Fitting a minibinder to a bacterial globin domain

A site lined with oily side chains and edged with charges poses a problem of balance: a binder must cover the nonpolar surface without stranding polar groups away from water or a partner. The target here, a bacterial globin domain-containing protein, offered such a site, built mostly from helices. The binder was a three-helix minibinder of 68 residues.

Target sequence: MLSQKSIDIVKSTAPILKQNGLQITNKMYEIMFSNHPEVKEKFDMSAQADGSQPARLASAIYNYASKIDDLSALKPMVERIANRHVQTHVLPEEYSIVGSSLLQAMQDILGEVITDEVMAAWTEAYQALSDIFIAREHDIYQEQKSVIAP

Starting binder sequence: PSSHSLRGLFTVFFLILLYIFSGKNAESARETIELARRMLEEDESFSEADRQDIEDFIEFLEEEIEQQ

Predicted starting complex, target first:
């Protein structure tokens, strides 16, 4: 559960992350591939992309995180993205790898702005968002296993 | 068909975090669009699928601004 304190901290620090967003994401991928070279292939697919179906991740997550009222309005978007993650064999551990790499990148790029308190708040925000997808992806894996077994 | 990349998806994931927690208003949406466009312009690592994921997010934000 995302505390109001963490929400307030994330809200107050989000603007500086936006100002440095490109540097942060570049650093995030650098850290991730240095510490976890085994995931590089899944993240470093560039040439020969065939215009695969776009994801509407923003709409689904936006409504859920902002309201926390009802997932039914977001279900089609969460379903679409979670199925894509299942098709690519995204594992729950990979969400943790991305999360830790993002948080370290924020600290590396922004330094003293990223206090322990700021770090903790963004950790909670990332985990809340990733938990939604991990839970749905887990259900999709179970559904696929059940369909195949009978 | 099965060619895909997580780089675009997790980049969009990051942009969503920034947008949602900035208060999800027109100003935040415009700032987030600006960041996303800089990423598309300056990061040569994105595949076409990655770019499409980010462009879909931009389109979503443009629709949000229009509704305000």
């Amino acid at each position: 559960m995302l505390s109001q304190k963490s929400i307030d901290i994330v809200k107050s620090t989000a603007p500086i992350l936006k100002q440095n967003g490109l540097q942060i994401t570049n650093k995030m991928y650098e850290i991730m591939f240095s510490n976890h070279p085994e995931v590089k292939e899944k993240f470093d697919m560039s040439a020969q992309a065939d215009g695969s179906q776009p994801a509407r991740l923003a709409s689904a997550i936006y409504n859920y995180a902002s309201k926390i009222d009802d997932l039914s309005a977001l279900k089609p978007m969460v379903e679409r993205i979670a199925n894509r993650h299942v098709q690519t064999h995204v594992l729950p551990e990979e969400y943790s790898i991305v999360g830790s790499s993002l948080l370290q990148a924020m600290q590396d790029i922004l330094g003293e702005v990223i206090t322990d308190e700021v770090m903790a708040a963004w950790t909670e925000a990332y985990q809340a968002l990733s938990d939604i997808f991990i839970a749905r992806e887990h259900d999709i894996y179970q559904e696929q296993k059940s369909v195949i077994a009978p | 068909p099965s060619s895909h990349s997580l780089r675009g998806l997790f980049t969009v994931f990051f942009l969503i975090l920034l947008y949602i927690f900035s208060g999800k208003n027109a100003e935040s949406a415009r700032e987030t669009i600006e960041l996303a466009r800089r990423m598309l312009e300056e990061d040569e690592s994105f595949s076409e699928a990655d770019r499409q994921d980010i462009e879909d997010f931009i389109e979503f934000l443009e629709e949000e601004i229009e509704q305000q």

The structures and their effects on binding were all computed, and none has been tested by experiment.

At the start, the binder's first helix lay against nonpolar target residues including Leu102, Trp122, Tyr126, Leu129 and Phe133. Its second helix passed the target's Lys18 and Leu22, and its third reached the target's Arg84. Each trial modified the current lead, the best design up to that point.

The first trial changed arginine 7 to leucine in the binder's first helix, and the modelled interface improved. The arginine had touched the target's Tyr29 and Phe33, with a salt bridge to Asp44 and hydrogen bonds to Tyr29 and the Phe43 backbone. Leucine gave up those bonds and settled against the target's Met28 and Tyr29 as the binder shifted. A compact, uncharged side chain probably suited these nonpolar neighbors better. This design became the current lead.

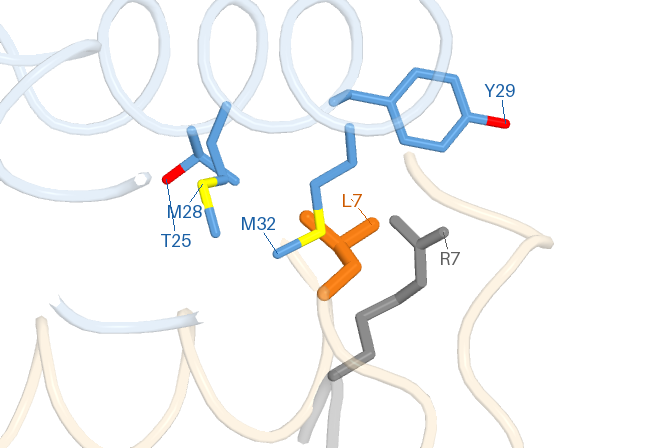
Arginine 7 to leucine near the target's Met28 and Tyr29, with the old binder laid onto the new pose, the old side chain gray, the new one orange and target residues blue. These views use one predicted model apiece and draw its polar contacts as dashes; some don't hold up in repeat predictions, and the text doesn't count them.

Replacing phenylalanine 21 with alanine, toward the end of that helix, was predicted to weaken binding. The ring had reached the target's Val10, Lys11 and Ala125, whereas the methyl group touched only Val10. The smaller residue presumably left part of this patch uncovered, and the phenylalanine stayed.

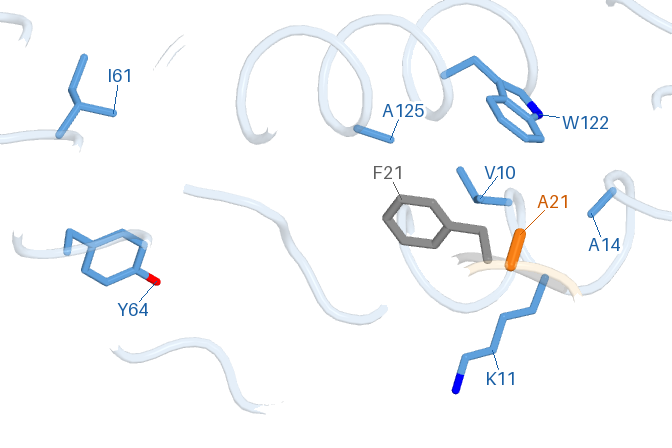
Phenylalanine 21 to alanine, with the target's Val10, Lys11 and Ala125.

With serine 2 changed to methionine in the binder's opening loop, the modelled interface deteriorated sharply. The serine had only grazed the target's Thr88, and the variant could not be placed reliably on the target. So marginal a contact does not explain the result.

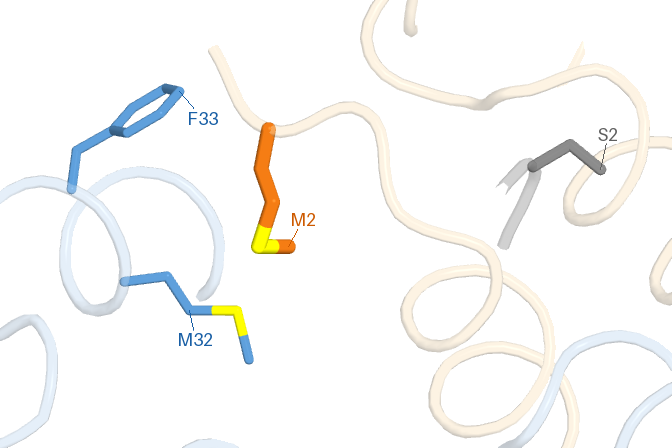
Serine 2 to methionine, overlaid on the earlier pose near the target's Met32 and Phe33.

Next came phenylalanine 13 to tyrosine in the first helix, which was predicted to bind far more weakly. The phenylalanine had nestled among the target's Tyr95, Tyr126, Leu129 and Phe133. No dependable pose emerged for the variant, but the added hydroxyl may have lacked room or a hydrogen-bonding partner in this largely aromatic pocket.

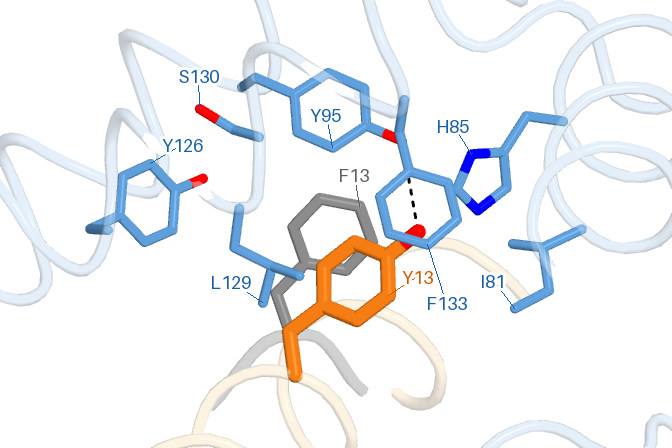
Phenylalanine 13 to tyrosine, with the target's Tyr95, Tyr126, Leu129 and Phe133.

Changing lysine 24 to leucine, in the loop after the first helix, was predicted to weaken binding greatly. The lysine had rested against the target's Asp70, and the variant's position was uncertain. No salt bridge had been seen, though a positive side chain plausibly suited that acidic neighbor better than a hydrocarbon.

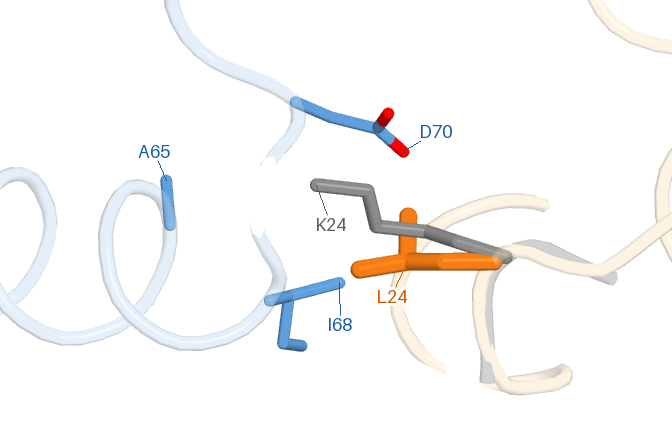
Lysine 24 to leucine, overlaid on the earlier pose near the target's Asp70.

One trial combined histidine 4 to arginine in the opening loop with glutamate 64 to proline in the third helix, and the modelled interface deteriorated badly. The histidine had touched the target's Arg84, His85 and Val90 and hydrogen-bonded to Thr88, while the glutamate had skimmed Ala73. The variant found no convincing pose. Arginine might have repelled the target's Arg84, or proline might have disrupted the helix; the trial could not separate them.

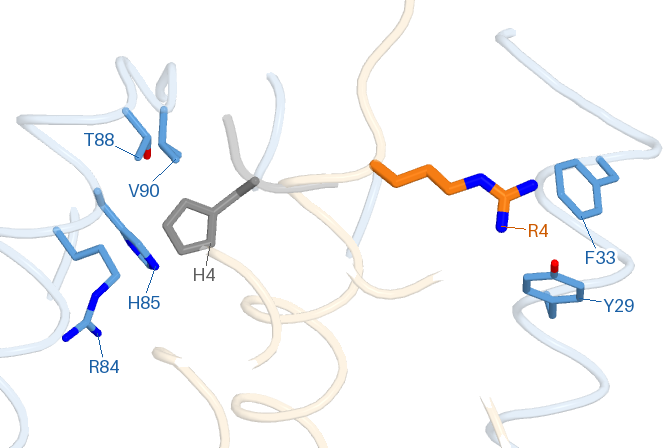
Histidine 4 to arginine, overlaid on the earlier pose near the target's Arg84, His85, Thr88 and Val90.

Aspartate 53 to phenylalanine and glutamate 59 to valine, both in the third helix, together gave a design predicted to bind much worse. The aspartate had lain against the target's Ile81, forming a salt bridge with Arg84 and a hydrogen bond with His85; the glutamate had only brushed Arg80. The new pose was unresolved. Removing acids from beside a basic patch was a likely cause, although neither replacement was tested alone.

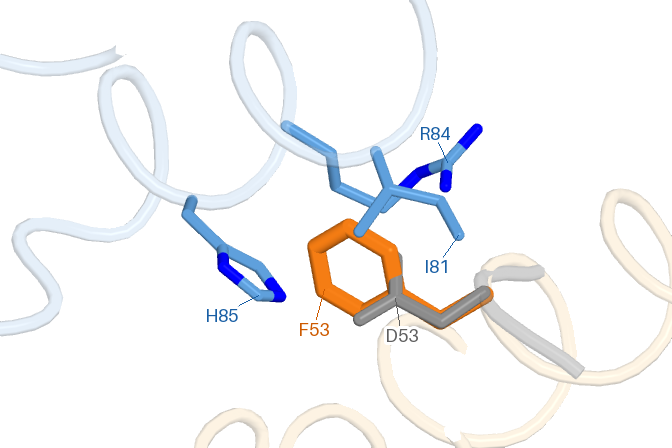
Aspartate 53 to phenylalanine, overlaid on the earlier pose near the target's Ile81, Arg84 and His85.

When serine 28 became alanine in the second helix, the design was predicted to bind more weakly. The serine had been just within reach of the target's Lys18, and alanine made no lasting contact. Losing a hydroxyl near that lysine may have mattered, but the binder's His4 also changed partners, so the cause was unclear.

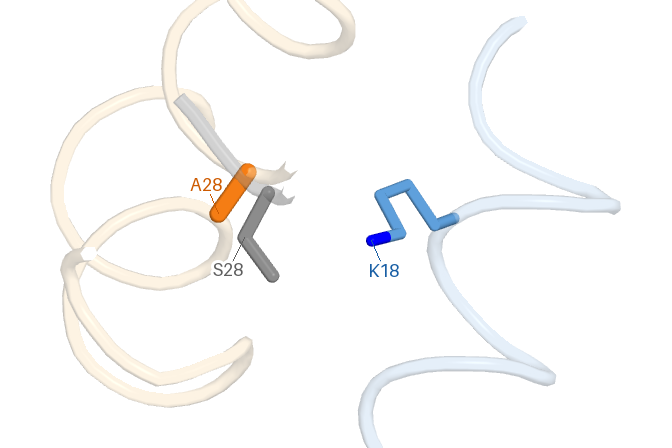
Serine 28 to alanine, with the target's Lys18.

Exchanging leucine 17 for glutamate in the first helix was predicted to weaken binding severely. The leucine had fitted against the target's Trp122, Ala125, Tyr126 and Leu129, and the variant had no trustworthy pose. A carboxylate there would probably have had to shed its water with no positive charge to compensate.

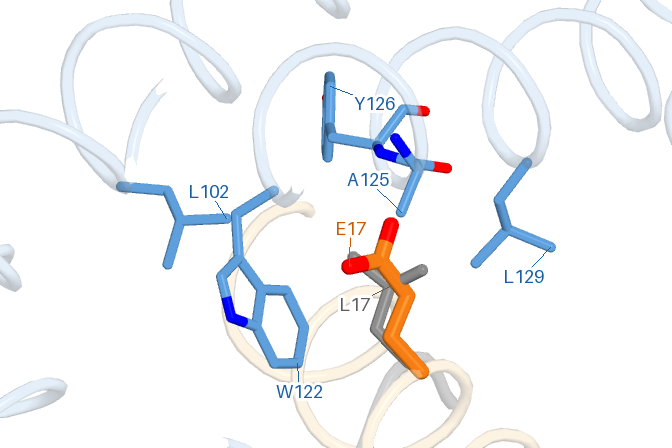
Leucine 17 to glutamate, with the target's Trp122, Ala125, Tyr126 and Leu129.

Phenylalanine 13 to methionine, paired with serine 45 to arginine in the loop after the second helix, was predicted to strengthen binding. Methionine kept the ring's contacts with the target's Tyr95, Tyr126, Leu129 and Phe133. Where serine had hardly reached the target's Tyr29, arginine lay against it and hydrogen-bonded to Asn26. A flexible nonpolar chain in the pocket, a longer reach from the loop, or both could have helped. Both replacements entered the current lead.

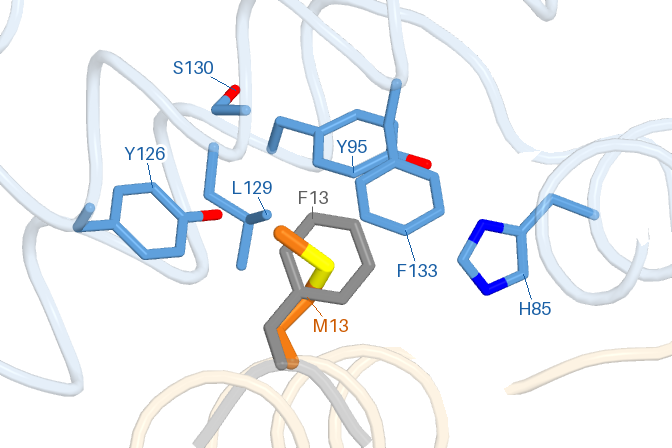
Phenylalanine 13 to methionine, with the target's Tyr95, Tyr126, Leu129 and Phe133.

On changing isoleucine 16 to leucine in the first helix, the modelled interface deteriorated markedly. Both isomers touched the target's Met77, Leu129 and Phe133, but leucine missed Ile81. Moving the branch point may have altered the fit in this setting, though that small difference hardly accounted for so large an effect. The current lead was unchanged.

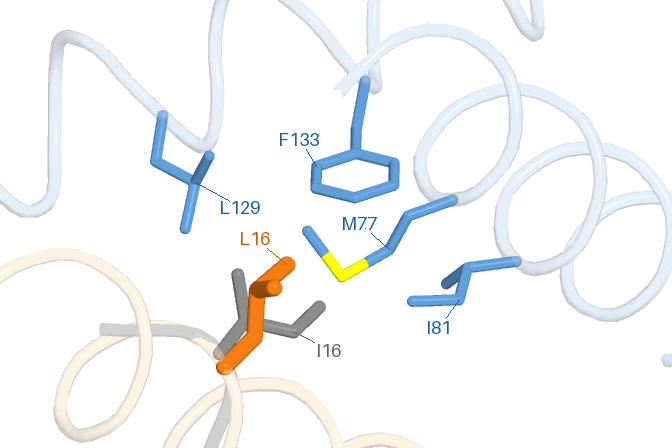
Isoleucine 16 to leucine, with the target's Met77, Ile81, Leu129 and Phe133.

A design carrying leucine 17 to tryptophan and methionine 39 to tryptophan was predicted to bind far worse. The leucine had occupied the patch around the target's Trp122, while the methionine, in the second helix, had covered Gly21 and Leu22. No reliable placement was found. Either bulky indole could have crowded a surface that a slimmer chain had fitted.

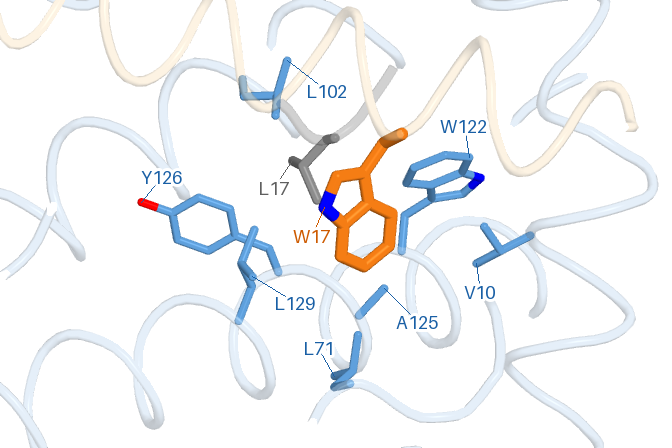
Leucine 17 to tryptophan, with the target's Trp122, Ala125, Tyr126 and Leu129.

Turning phenylalanine 14 into isoleucine in the first helix was predicted to weaken binding substantially. The ring had spanned the target's Leu17, Gly21, Ile24 and Leu102. Isoleucine touched only the target's Met28, and the whole binder shifted. Nonpolar character alone was apparently insufficient: glycine leaves a hollow on a helix surface, which a broad, flat ring can fill.

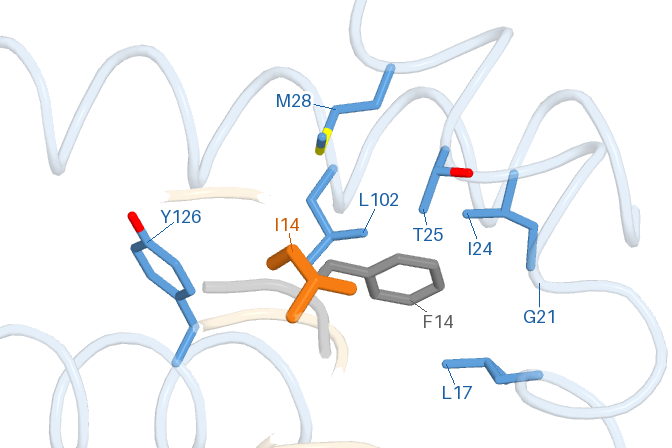
Phenylalanine 14 to isoleucine, with the target's Leu17, Gly21, Ile24, Met28 and Leu102.

Histidine 4 to proline, together with alanine 49 to aspartate in the third helix, made the modelled interface deteriorate steeply. The histidine had by then been hydrogen-bonding to the target's Glu94 and Thr88 backbone; proline kept only a contact with Val90. Aspartate, like the alanine, stayed at the fringe of the target's Arg84 and Thr88. The binder's Asp56 also lost its salt bridge to the target's Arg80. These polar losses may have contributed, but neither replacement could be singled out.

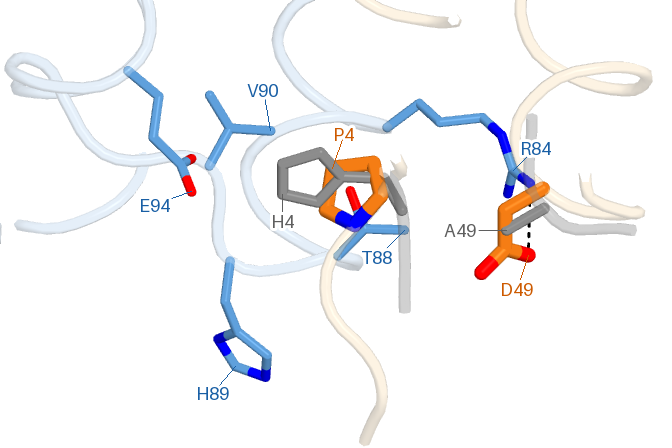
Histidine 4 to proline and alanine 49 to aspartate, with the target's Arg84, Thr88, Val90 and Glu94.

Threonine 11 to leucine, in the first helix, was predicted to bind more tightly. The threonine had scarcely met the target's Thr25, and leucine made no consistent target contact. Elsewhere, the binder's Ser28 gained a hydrogen bond to the target's Lys18, and its Met39 reached the target's Thr25. The benefit was probably indirect, perhaps because leucine favors a helix more than threonine does. The replacement was carried forward.

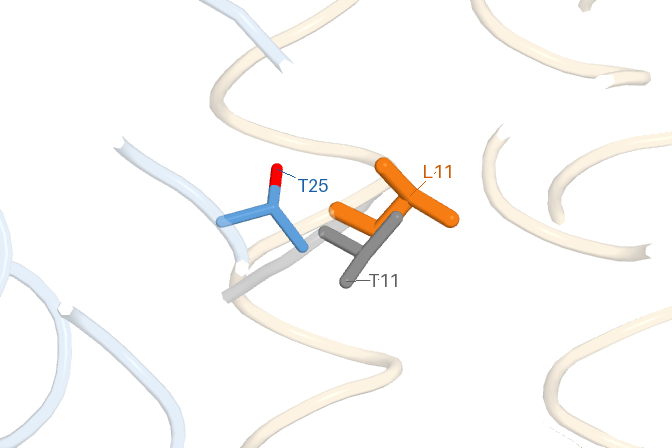
Threonine 11 to leucine, with the target's Thr25.

Changing histidine 4 to lysine left predicted binding essentially unchanged. Lysine lay along the target's His85, Thr88 and Val90 without the histidine's hydrogen bonds to Glu94 and the Thr88 backbone. Those bonds therefore seemed dispensable, at least when another sizable polar residue took the position. The current lead kept its histidine.

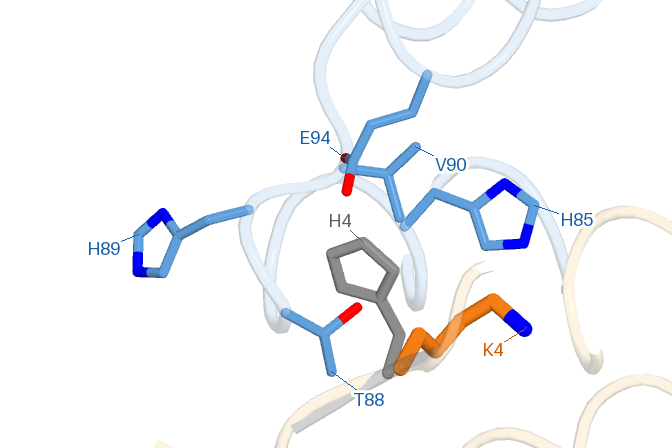
Histidine 4 to lysine, with the target's His85, Thr88, Val90 and Glu94.

Phenylalanine 10 to alanine was combined with isoleucine 16 to leucine, both in the first helix, and the modelled interface improved. The ring had touched the target's Thr25, Met28, Val98 and Leu102; alanine met Met28, Met32 and Val98. The binder's Leu16 kept the isoleucine's partners, the target's Met77, Leu129 and Phe133. Meanwhile, the binder's Leu7 gained a backbone hydrogen bond to the target's Tyr29 and a contact with Phe33. Removing the ring may have let the helix seat differently. Leucine 16 had fared poorly alone, but in a different lead, so the credit could not be divided. Both were kept.

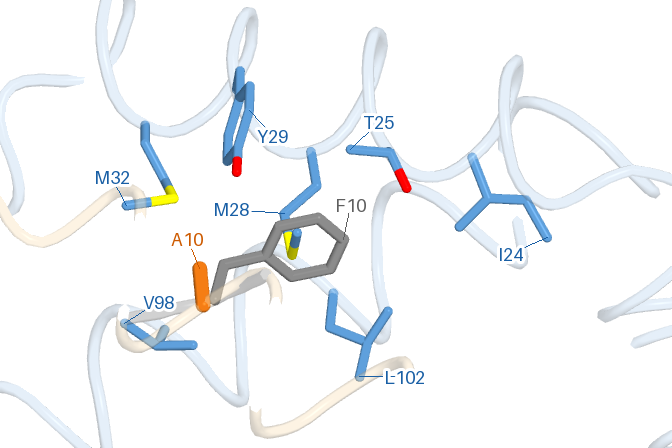
Phenylalanine 10 to alanine, with the target's Thr25, Met28, Met32, Val98 and Leu102.

With leucine 7 replaced by glutamate, the design was predicted to bind much more weakly. Glutamate preserved the contacts with the target's Tyr29 and Phe33, including the backbone hydrogen bond, so the explanation presumably lay in its charge. Like the original arginine, it placed an ionized group beside aromatic rings where leucine did better.

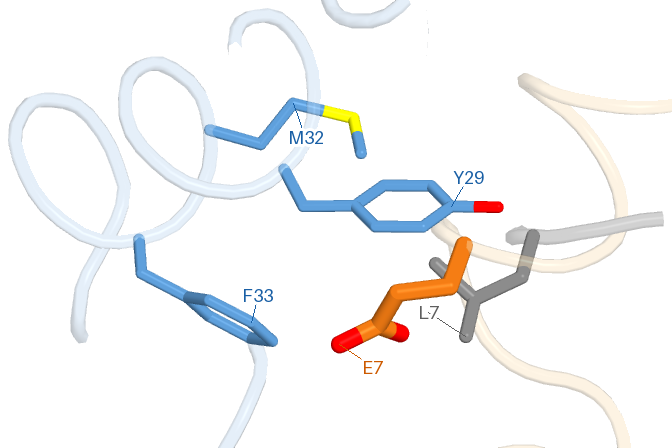
Leucine 7 to glutamate, with the target's Tyr29, Met32 and Phe33.

Phenylalanine 14 to aspartate was predicted to weaken binding greatly. Aspartate hydrogen-bonded to the target's Thr25 and still touched Leu102, but lost the ring's contacts with Gly21 and Ile24. As with isoleucine, the hollow was apparently left unfilled, and here a charge had been introduced as well.

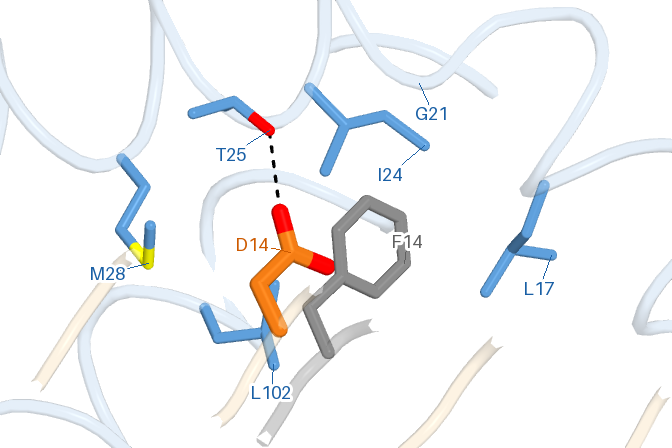
Phenylalanine 14 to aspartate, with the target's Gly21, Ile24, Thr25 and Leu102.

The best design overall was the one that emerged from the trial pairing alanine 10 with leucine 16. It differed from the start at Leu7, Ala10, Leu11, Met13, Leu16 and Arg45, had a confidently modelled interface, and was predicted to bind far better than the starting binder.

Final binder sequence: PSSHSLLGLALVMFLLLLYIFSGKNAESARETIELARRMLEEDERFSEADRQDIEDFIEFLEEEIEQQ

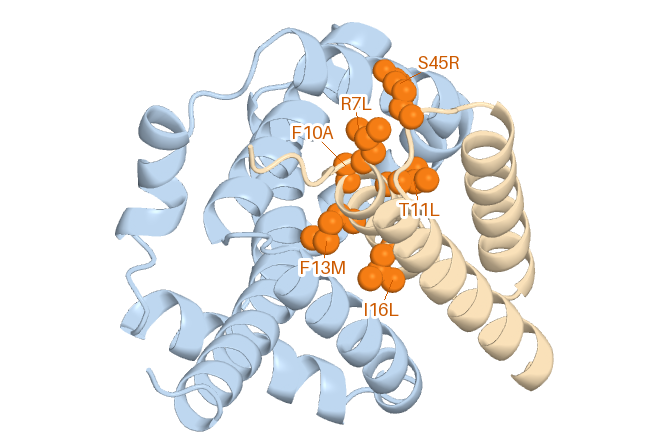
The final complex, with the target pale blue, the binder pale orange and the side chains that differ from the start as orange spheres.

For this target, the predictions favor a binder whose first helix carries a closely fitted nonpolar face. They favor leucine at binder position 7 against the target's Tyr29 and Phe33, phenylalanine at 14 over Gly21 and Ile24, leucine at 17 beside Trp122, and phenylalanine at 21 by Val10 and Ala125. The pocket around the target's Tyr95 and Phe133 accepted phenylalanine or methionine from position 13. Alanine at 10 and leucine at 16 were supported only as a pair, arginine at 45 only alongside methionine 13, and leucine at 11 seemed to help indirectly.

Around that face, the predictions favor keeping polar partners: the binder's Ser28 near the target's Lys18, its Lys24 near Asp70 and, less certainly, its Asp53 and Asp56 facing Arg84 and Arg80. Binder position 4 tolerated histidine or lysine. The predictions argue against charges at binder positions 7, 14 and 17, a tyrosine at 13, smaller side chains at 14 and 21, and methionine at 2. Prolines and tryptophans also warrant caution, although they fared badly only in paired replacements.